Side-chain swaps in a nanobody designed against ribosomal protein uS10

The target was the small ribosomal subunit protein uS10 from Cryptophyceae.

Target sequence: MLGKERSSDEKKKEHIRIILASRKIRSLEKICKDIIYKGKIKNIKVKGPVKVPTKILKITTRKSPCGEGTNTWDMFEIRIHKRILDLFSSKNNAKQITSIKIEPGVDIQVSTIEKKTKKKSSESN

Starting nanobody, numbered sequentially along the chain: QVQLVESGGGLVQAGGSLRLSCAASGFTISSSFIAWYRQAPGKEREWVAAIIIRFDVEKYADSVKGRFTISRDNAKNTVYLQMNSLKPEDTAVYYCYVKKKSSYWGQGTQVTVSA

This is the structural model for those sequences.
Amino acid sequence: MLGKERSSDEKKKEHIRIILASRKIRSLEKICKDIIYKGKIKNIKVKGPVKVPTKILKITTRKSPCGEGTNTWDMFEIRIHKRILDLFSSKNNAKQITSIKIEPGVDIQVSTIEKKTKKKSSESN
Amino acid sequence: QVQLVESGGGLVQAGGSLRLSCAASGFTISSSFIAWYRQAPGKEREWVAAIIIRFDVEKYADSVKGRFTISRDNAKNTVYLQMNSLKPEDTAVYYCYVKKKSSYWGQGTQVTVSA
């Protein structure tokens, strides 16, 4: 009996998700273009960028020290733009592609999306 | 357990400078929204400055813009408030604040600016 599973270097392609977030749209788009370009050079399937709805961080301060009759609030908003890129490659290739100069203020998160494998029942009844 | 410990307060002459520290434990500041608030006697607590380290965002109340600078040292897990050109109206207890799932406050540090 084979006691060893083939320890394959293979071509195990993982679904790697890159989440880029910044308040600087130009920086965000530049990094997206760079990642897509590097993916093309390495012949890696890249999906995206997907624009995620802008997240608004609100900080509310009371600005009226003299009691005016209304509740006047100074609100400032920080708009966080997000882009999602999906790579279908090995972790090594994804690391190389994301090994770029990131401007300050751009957050990059790289995660592996695990396939949720449910046993399919072809006989649901 | 989330904890915030402020330090660096004291008595200073108008025009002087002071640097407050907020040492954090129980979480990593690099992924957090962190702010400074202050409360003068008889007044409501008011926002002073905020930092969102992930996005390199620093925001300041109009009353302190150009005089105060928020900064951080991720290795020491500490946020700073550099206060320059201090005025008597800056006299207050200064609180460090973090928003995670819940809101957490430090105990505060007294800053007193004499004329």

All structures and binding effects were computed, not measured, and may be mistaken.

(1) The first mutant changed isoleucine 52 to glycine in the binder's second complementarity-determining region (CDR2). The starting design could not be placed reliably on the target, so Ile52 had no known partners. Our model estimated that the swap diminished binding. The mutant's placement was also uncertain, leaving no contacts to explain the loss, and the starting design remained the parent.

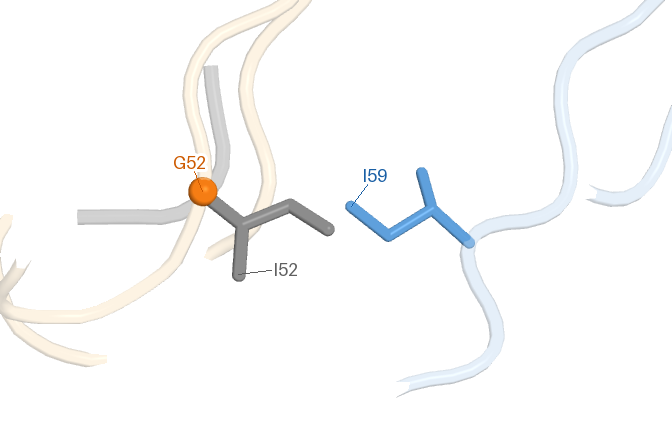
Isoleucine 52 to glycine near target Ile59, with the old binder laid onto the new pose; the old side chain is gray, the new one orange and the target's residues blue. The close-ups each come from a single predicted structure, whose polar contacts are dashed; a bond that most other predictions lack is treated as absent in the text.

(2) Phenylalanine 55, another CDR2 residue without assignable contacts, was changed to tryptophan. Carrying this swap, the nanobody was predicted to bind more strongly, and it became the parent. A credible pose emerged, with Trp55 lying against target Ala21, Ser22, Leu57, Ile78, Ile80 and Asp107 and making a backbone hydrogen bond to target Arg23. The larger ring probably anchored the loop by covering more of this partly hydrophobic strand surface.

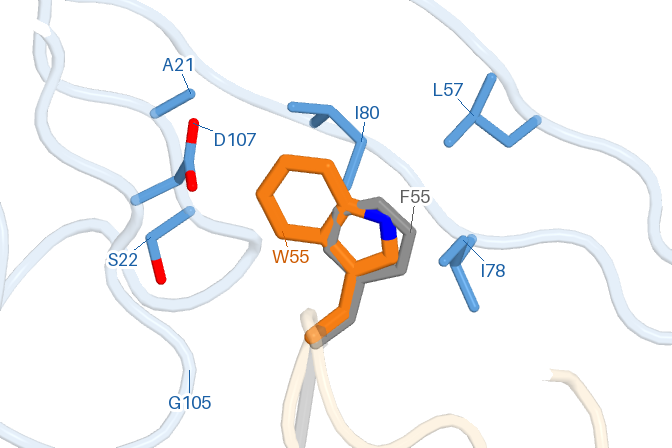
Phenylalanine 55 to tryptophan near target Ala21, Ser22, Ile78 and Ile80, with the old binder laid onto the new pose.

(3) Swapping arginine 54 to serine replaced a CDR2 residue that formed a salt bridge with target Asp107. With this swap, predicted binding got worse. No dependable pose remained, plausibly because the short, neutral serine could not pair with the carboxylate as arginine had.

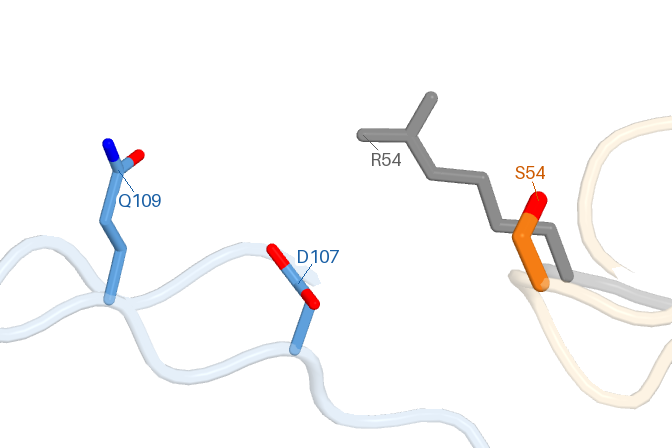
Arginine 54 to serine beside target Asp107 and Gln109.

(4) Valine 57, which rested on target Arg23 and Ile78 from CDR2, was changed to glutamine. The modelled hold on the target was neither appreciably tighter nor looser, and the parent was kept. Gln57 retained both partners, hydrogen-bonded to target Arg23 and reached target Phe76. Elsewhere the binder gained packing on target Trp73 and Met75 but lost some on Arg62 and Lys24, so the changes may have cancelled.

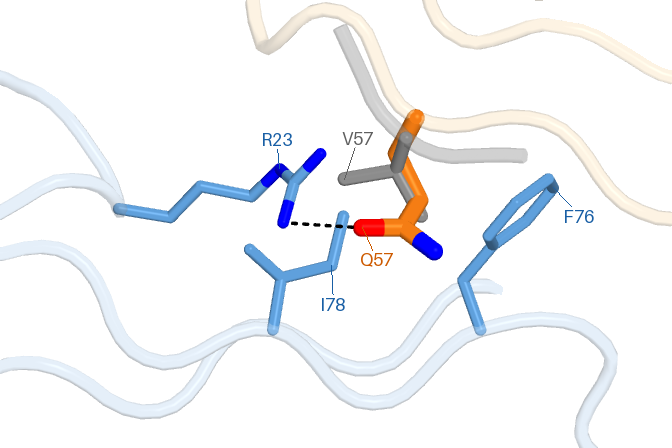
Valine 57 to glutamine among target Arg23, Phe76 and Ile78.

(5) The swap of lysine 59 to valine altered a CDR2 residue that lay against target Phe76. Computed binding strength seemed lower than for the parent. The mutant could not be positioned with confidence. Lysine's long hydrocarbon stem can cover an aromatic ring, and valine was perhaps too short to do so.

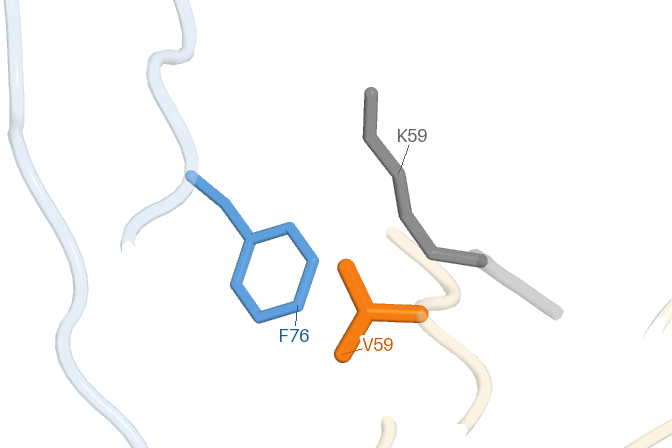
Lysine 59 to valine next to target Phe76.

(6) This mutant combined isoleucine 52 to tyrosine with serine 103 to glutamate in CDR3. In the parent, Ile52 contacted target Ile59, while Ser103 only grazed target Arg62. Our model estimated that the pair boosted binding, and both swaps were carried forward. Tyr52 spread across target Leu57, Ile59 and Ile78, and Glu103 hydrogen-bonded to the backbone of target Arg62. Binder Lys99 gained contacts with target Ile59 and Thr60, while binder Tyr37 moved its hydrogen bond from target Arg62 to Asp74. Wider hydrophobic coverage and new backbone bonds could both have helped, but neither swap was tested alone.

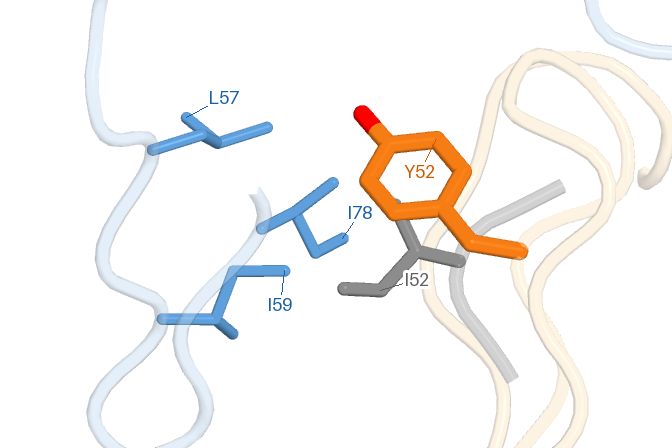
Isoleucine 52 to tyrosine beside target Leu57, Ile59 and Ile78.

(7) Valine 57, still against target Arg23 and Ile78, was changed to threonine. Carrying it, the nanobody was expected to be a far weaker binder than the parent. Thr57 made the same contacts as glutamine had, so these did not explain the loss. The pose shifted, however, and binder Tyr37, Trp47 and Tyr97 parted from target Asp74, Phe76 and Thr61, respectively, which may have outweighed the contacts gained.

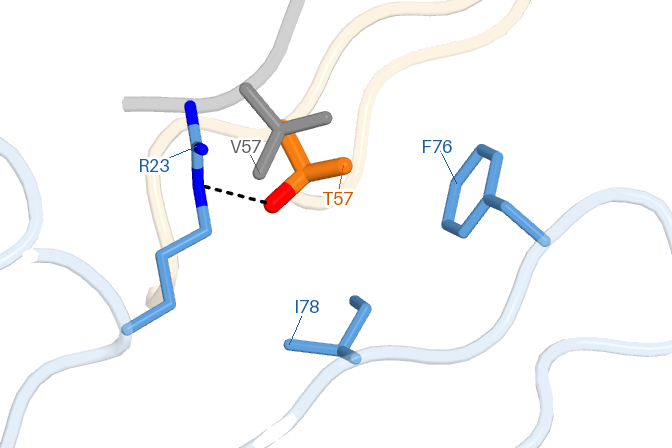
Valine 57 to threonine among target Arg23, Phe76 and Ile78.

(8) Glutamate 58, a CDR2 residue with no consistent partner on the target, was changed to isoleucine. Here, predicted binding stayed about where it was, and the swap was not retained. Ile58 likewise found no lasting partner, although binder Trp105 picked up target Lys63. The position probably contributed little to the interface.

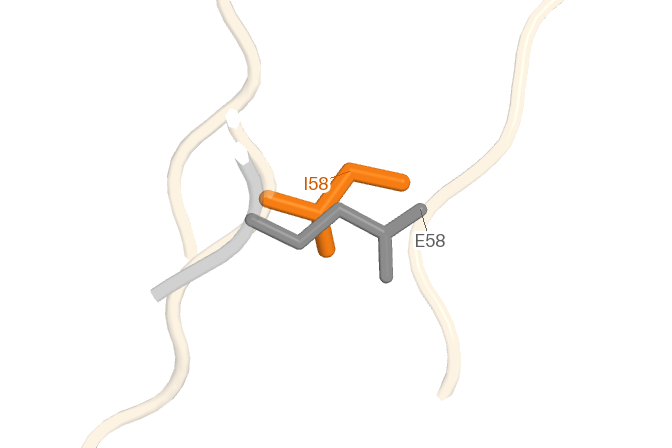
Glutamate 58 to isoleucine, with no target residue near enough to be drawn.

(9) Tyrosine 52, which covered target Leu57, Ile59 and Ile78, was changed to tryptophan. The computed effect was a looser hold on the target. Trp52 exchanged target Leu57 for Phe76, and binder Trp55 and Asp56 lost their backbone hydrogen bonds to target Arg23. The bulkier ring may have displaced the neighbouring part of the loop.

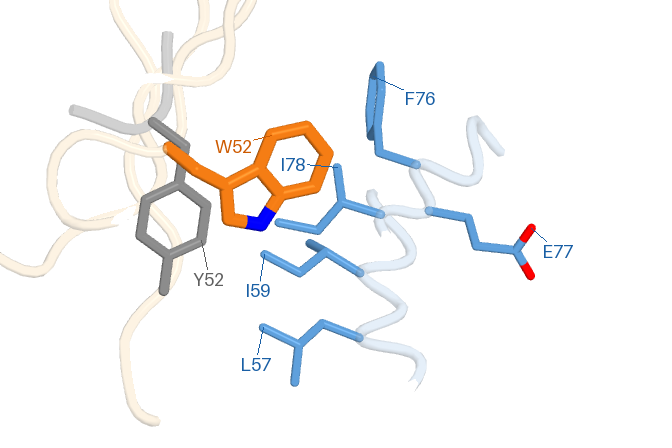
Tyrosine 52 to tryptophan near target Leu57, Ile59, Phe76 and Ile78.

(10) Phenylalanine 33 to arginine in CDR1 was paired with aspartate 56 to glutamate in CDR2. Phe33 had touched target Ile59 and Phe76, while Asp56 had a backbone hydrogen bond to target Arg23, a salt bridge with Lys24 and packing against Lys24 and Pro104. Predicted binding strength was far lower than for the parent, and no reliable pose was found. A charge on a hydrophobic patch, an overlong acidic side chain, or both could have been responsible.

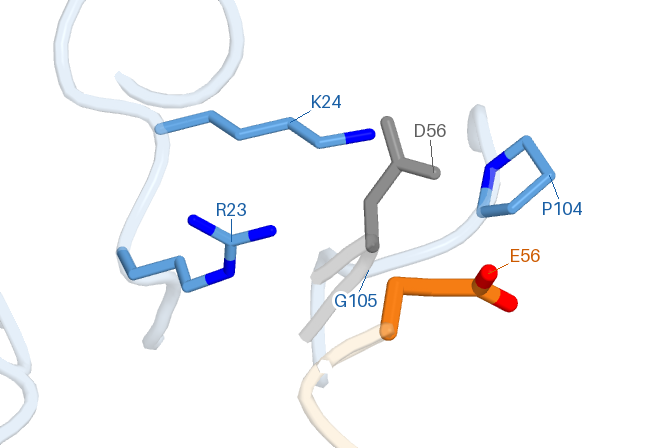
Aspartate 56 to glutamate near target Arg23, Lys24 and Pro104.

(11) Swapping valine 57 to glycine removed the side chain that met target Arg23 and Ile78. Our model estimated that this greatly diminished binding. The binder no longer settled into a clear pose, probably because glycine offered no packing surface and made the loop more flexible.

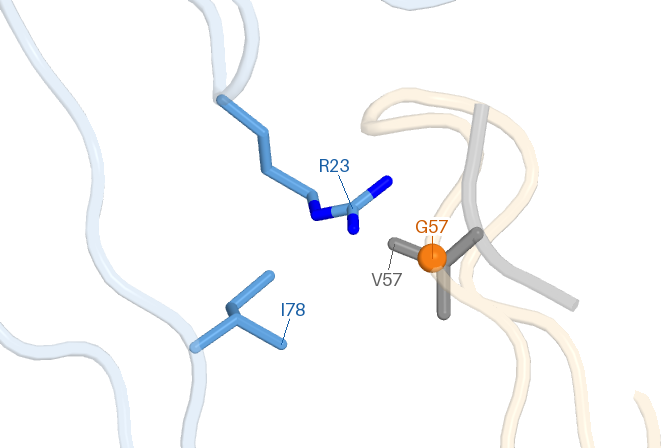
Valine 57 to glycine beside target Arg23 and Ile78.

(12) Arginine 54 to phenylalanine was combined with tyrosine 97 to methionine in CDR3. Arg54 had paired with target Asp107, and Tyr97 had leaned on target Thr61. With both swaps, the nanobody was predicted to be much weaker than the parent, and its placement became uncertain. Loss of the salt bridge would fit the earlier serine result, though a contribution from Met97 could not be excluded.

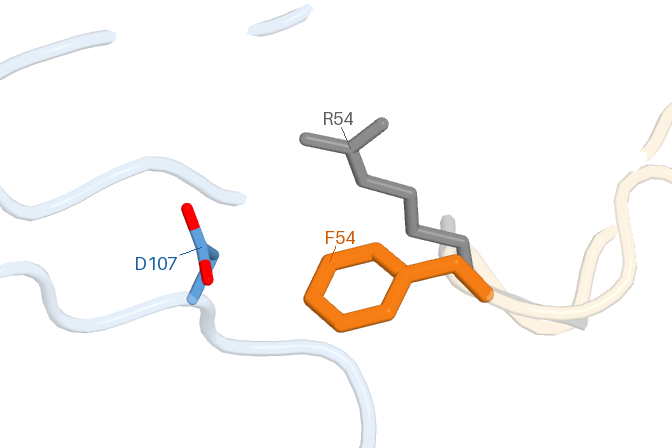
Arginine 54 to phenylalanine next to target Asp107.

(13) Tryptophan 55 to phenylalanine was made together with serine 102 to glycine in CDR3. Trp55 had contacted target Ala21, Ser22, Arg23, Ile78, Ile80 and Asp107, whereas Ser102 had no stable partner. For this pair, modelled binding got far worse. Phe55 kept only target Ala21, Ser22 and Ile80, and binder residues 55 and 56 both lost their backbone bonds to target Arg23. Gly102 remained unengaged. The second mutant pointed to the smaller ring as the likelier cause, although glycine might also have loosened CDR3.

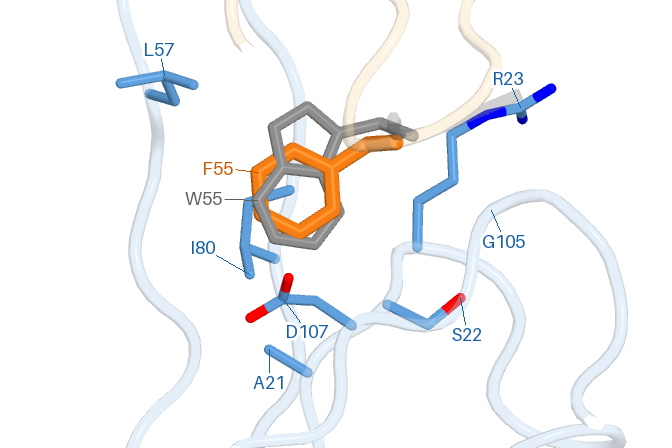
Tryptophan 55 to phenylalanine near target Ala21, Ser22, Arg23 and Ile80.

(14) Arginine 54, the ionic partner of target Asp107, was changed to histidine. The predicted hold on the target became much looser. His54 scarcely reached that aspartate, and the backbone bonds from binder Trp55 and Asp56 to target Arg23 disappeared. Histidine is shorter and mostly uncharged, which suggested that arginine's reach and charge helped to seat the whole loop.

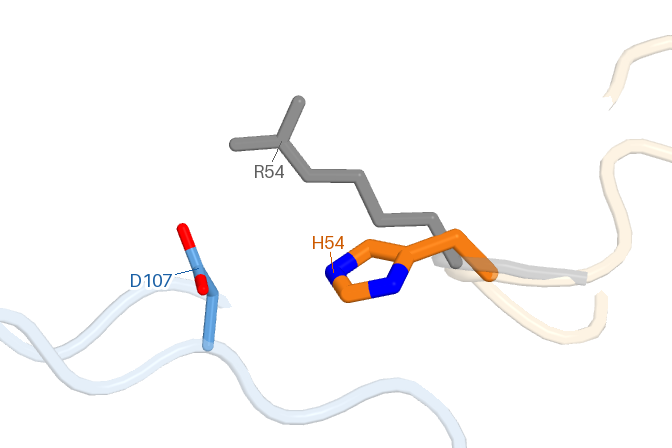
Arginine 54 to histidine next to target Asp107.

(15) Aspartate 56, which engaged target Arg23, Lys24 and Pro104, was changed to asparagine. Binding strength seemed lower in the model than for the parent. Asn56 kept the backbone bond to target Arg23 and the contact with Pro104 but lost Lys24, while binder Arg45 and Trp105 came away from target Pro65. Since asparagine is nearly the same size as aspartate, the missing charge was the likely cause.

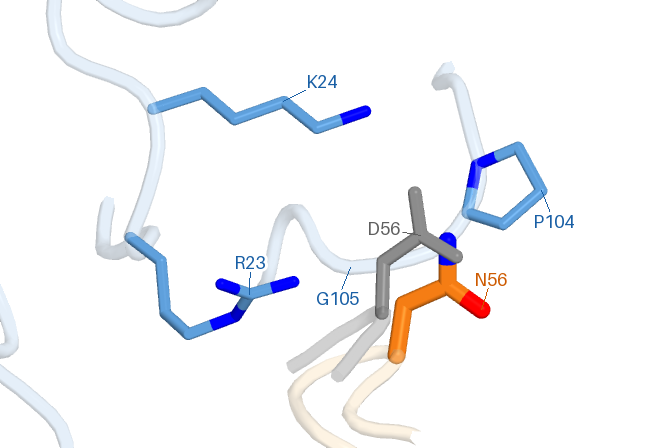
Aspartate 56 to asparagine near target Arg23, Lys24 and Pro104.

(16) The swap of aspartate 56 to isoleucine put a hydrocarbon in place of the acid that paired with target Lys24. Our model estimated that it reduced binding. Ile56 preserved the backbone bond to target Arg23 and lay against Pro104 and Gly105, while binder Lys99 lost target Ile59. Nonpolar packing apparently could not replace the salt bridge.

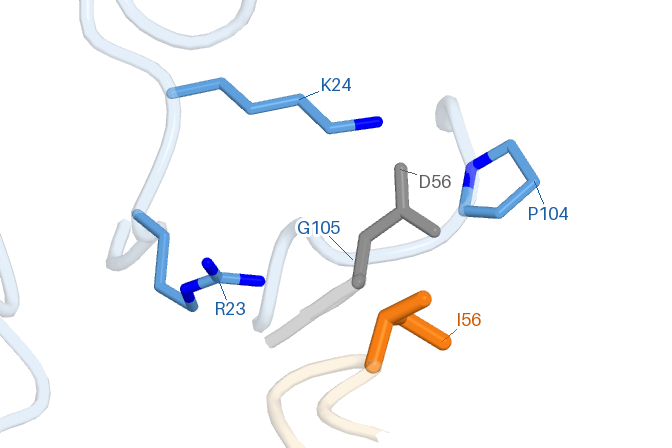
Aspartate 56 to isoleucine near target Arg23, Lys24, Pro104 and Gly105.

(17) Valine 57, in contact with target Arg23 and Ile78, was changed to tryptophan. Carrying this swap, the nanobody was expected to be a stronger binder, and it became the parent. Trp57 kept both partners and added target Phe76 with no changes elsewhere. Glutamine and threonine had also reached that ring without benefit, so the gain probably came from a broad aromatic face that left the remaining interface undisturbed.

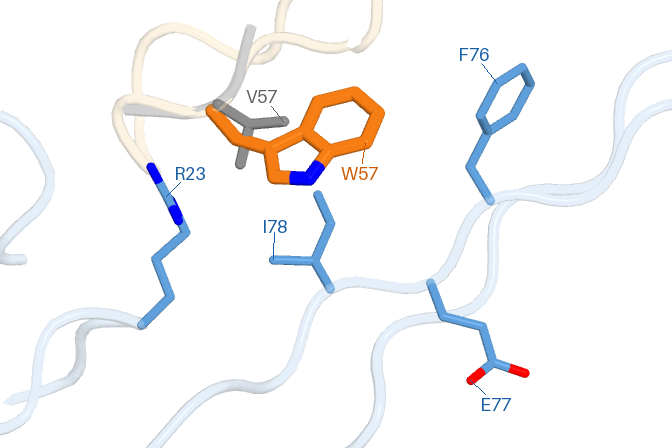
Valine 57 to tryptophan among target Arg23, Phe76, Glu77 and Ile78.

(18) Tryptophan 55 to phenylalanine and tryptophan 57 to valine together restored two starting residues. Trp55 had covered the patch around target Ala21 and Ile80, and Trp57 had met target Arg23, Phe76 and Ile78. With these reversions, predicted binding got much worse, and no trustworthy pose survived. Each tryptophan had been favored when introduced alone, so both losses probably mattered.

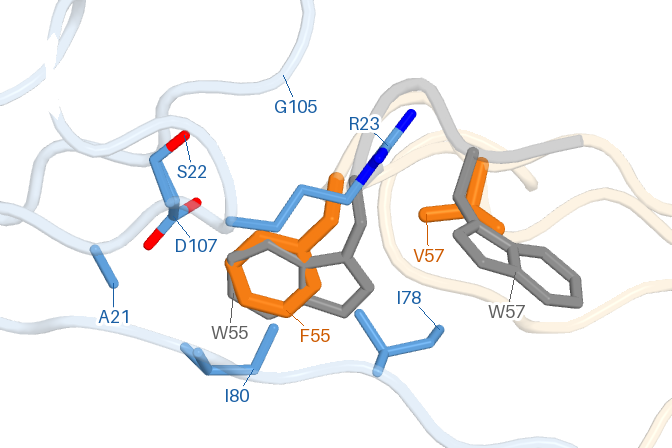
Tryptophan 55 to phenylalanine and tryptophan 57 to valine near target Ala21, Arg23, Ile78 and Ile80.

(19) Tyrosine 52 to leucine was paired with tryptophan 57 to tyrosine. Tyr52 had spanned target Leu57, Ile59 and Ile78, and Trp57 had rested on target Arg23, Phe76 and Ile78. The computed result was a far looser hold. Tyr57 kept the same partners, but Leu52 reached only target Ile59, and binder Tyr37, Tyr97 and Glu103 lost their links to target Asp74, Thr61 and Arg62, respectively. Reduced coverage at position 52 was a plausible cause, although the two swaps were not separated.

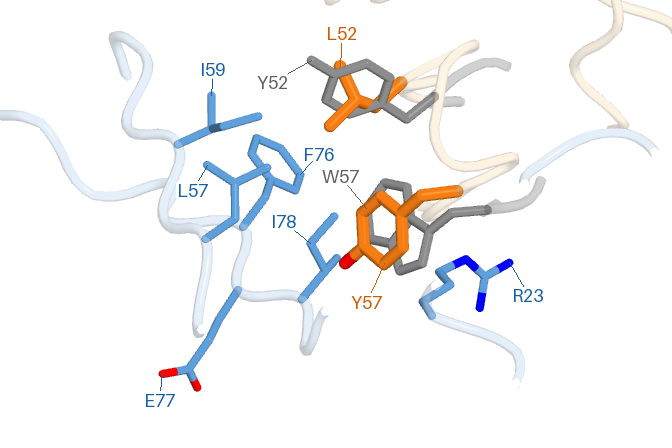
Tyrosine 52 to leucine and tryptophan 57 to tyrosine near target Arg23, Leu57, Ile59, Phe76 and Ile78.

The best design overall was mutant 17, which was predicted to bind far better than the start and had a confidently modelled interface. It carried isoleucine 52 to tyrosine, phenylalanine 55 to tryptophan, valine 57 to tryptophan and serine 103 to glutamate.

Final sequence: QVQLVESGGGLVQAGGSLRLSCAASGFTISSSFIAWYRQAPGKEREWVAAIYIRWDWEKYADSVKGRFTISRDNAKNTVYLQMNSLKPEDTAVYYCYVKKKSEYWGQGTQVTVSA

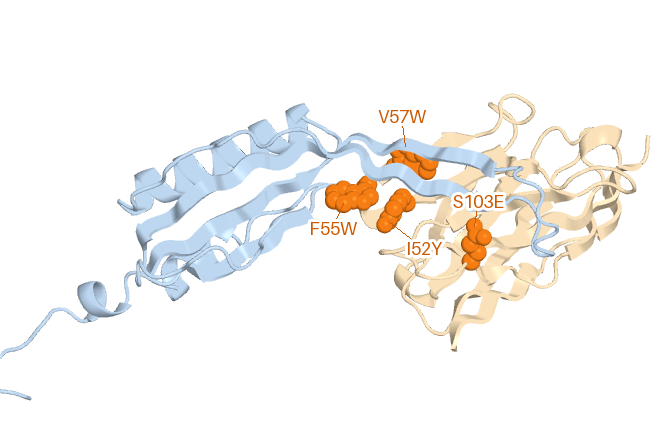
The whole final complex, with the target pale blue, the binder pale orange and the side chains that differ from the start as orange spheres.

Taken together, the predictions favored a CDR2 that laid aromatic rings over the target's hydrophobic strands: tryptophan at 55 on target Ala21, Ile78 and Ile80, tryptophan at 57 on target Phe76, Ile78 and the adjacent Arg23, and tyrosine at 52 across target Leu57, Ile59 and Ile78. They also favored complementary charges, with binder Arg54 facing target Asp107 and binder Asp56 facing target Lys24, along with intact backbone bonds to target Arg23. Binder Phe33 and Lys59 added packing on target Phe76, while Tyr97, Lys99 and Glu103 of CDR3 engaged target Thr60 to Arg62, although of these only Lys59 was tested alone.

The predictions argued against removing the charge at binder position 54 or 56, shrinking the ring at 55, enlarging 52 to tryptophan, shortening 59 to valine, or placing glycine or threonine at 57. Added contacts were not enough in themselves, and the favored side chains were those that covered the target's hydrophobic surface while leaving the loop's backbone bonds and salt bridges in place.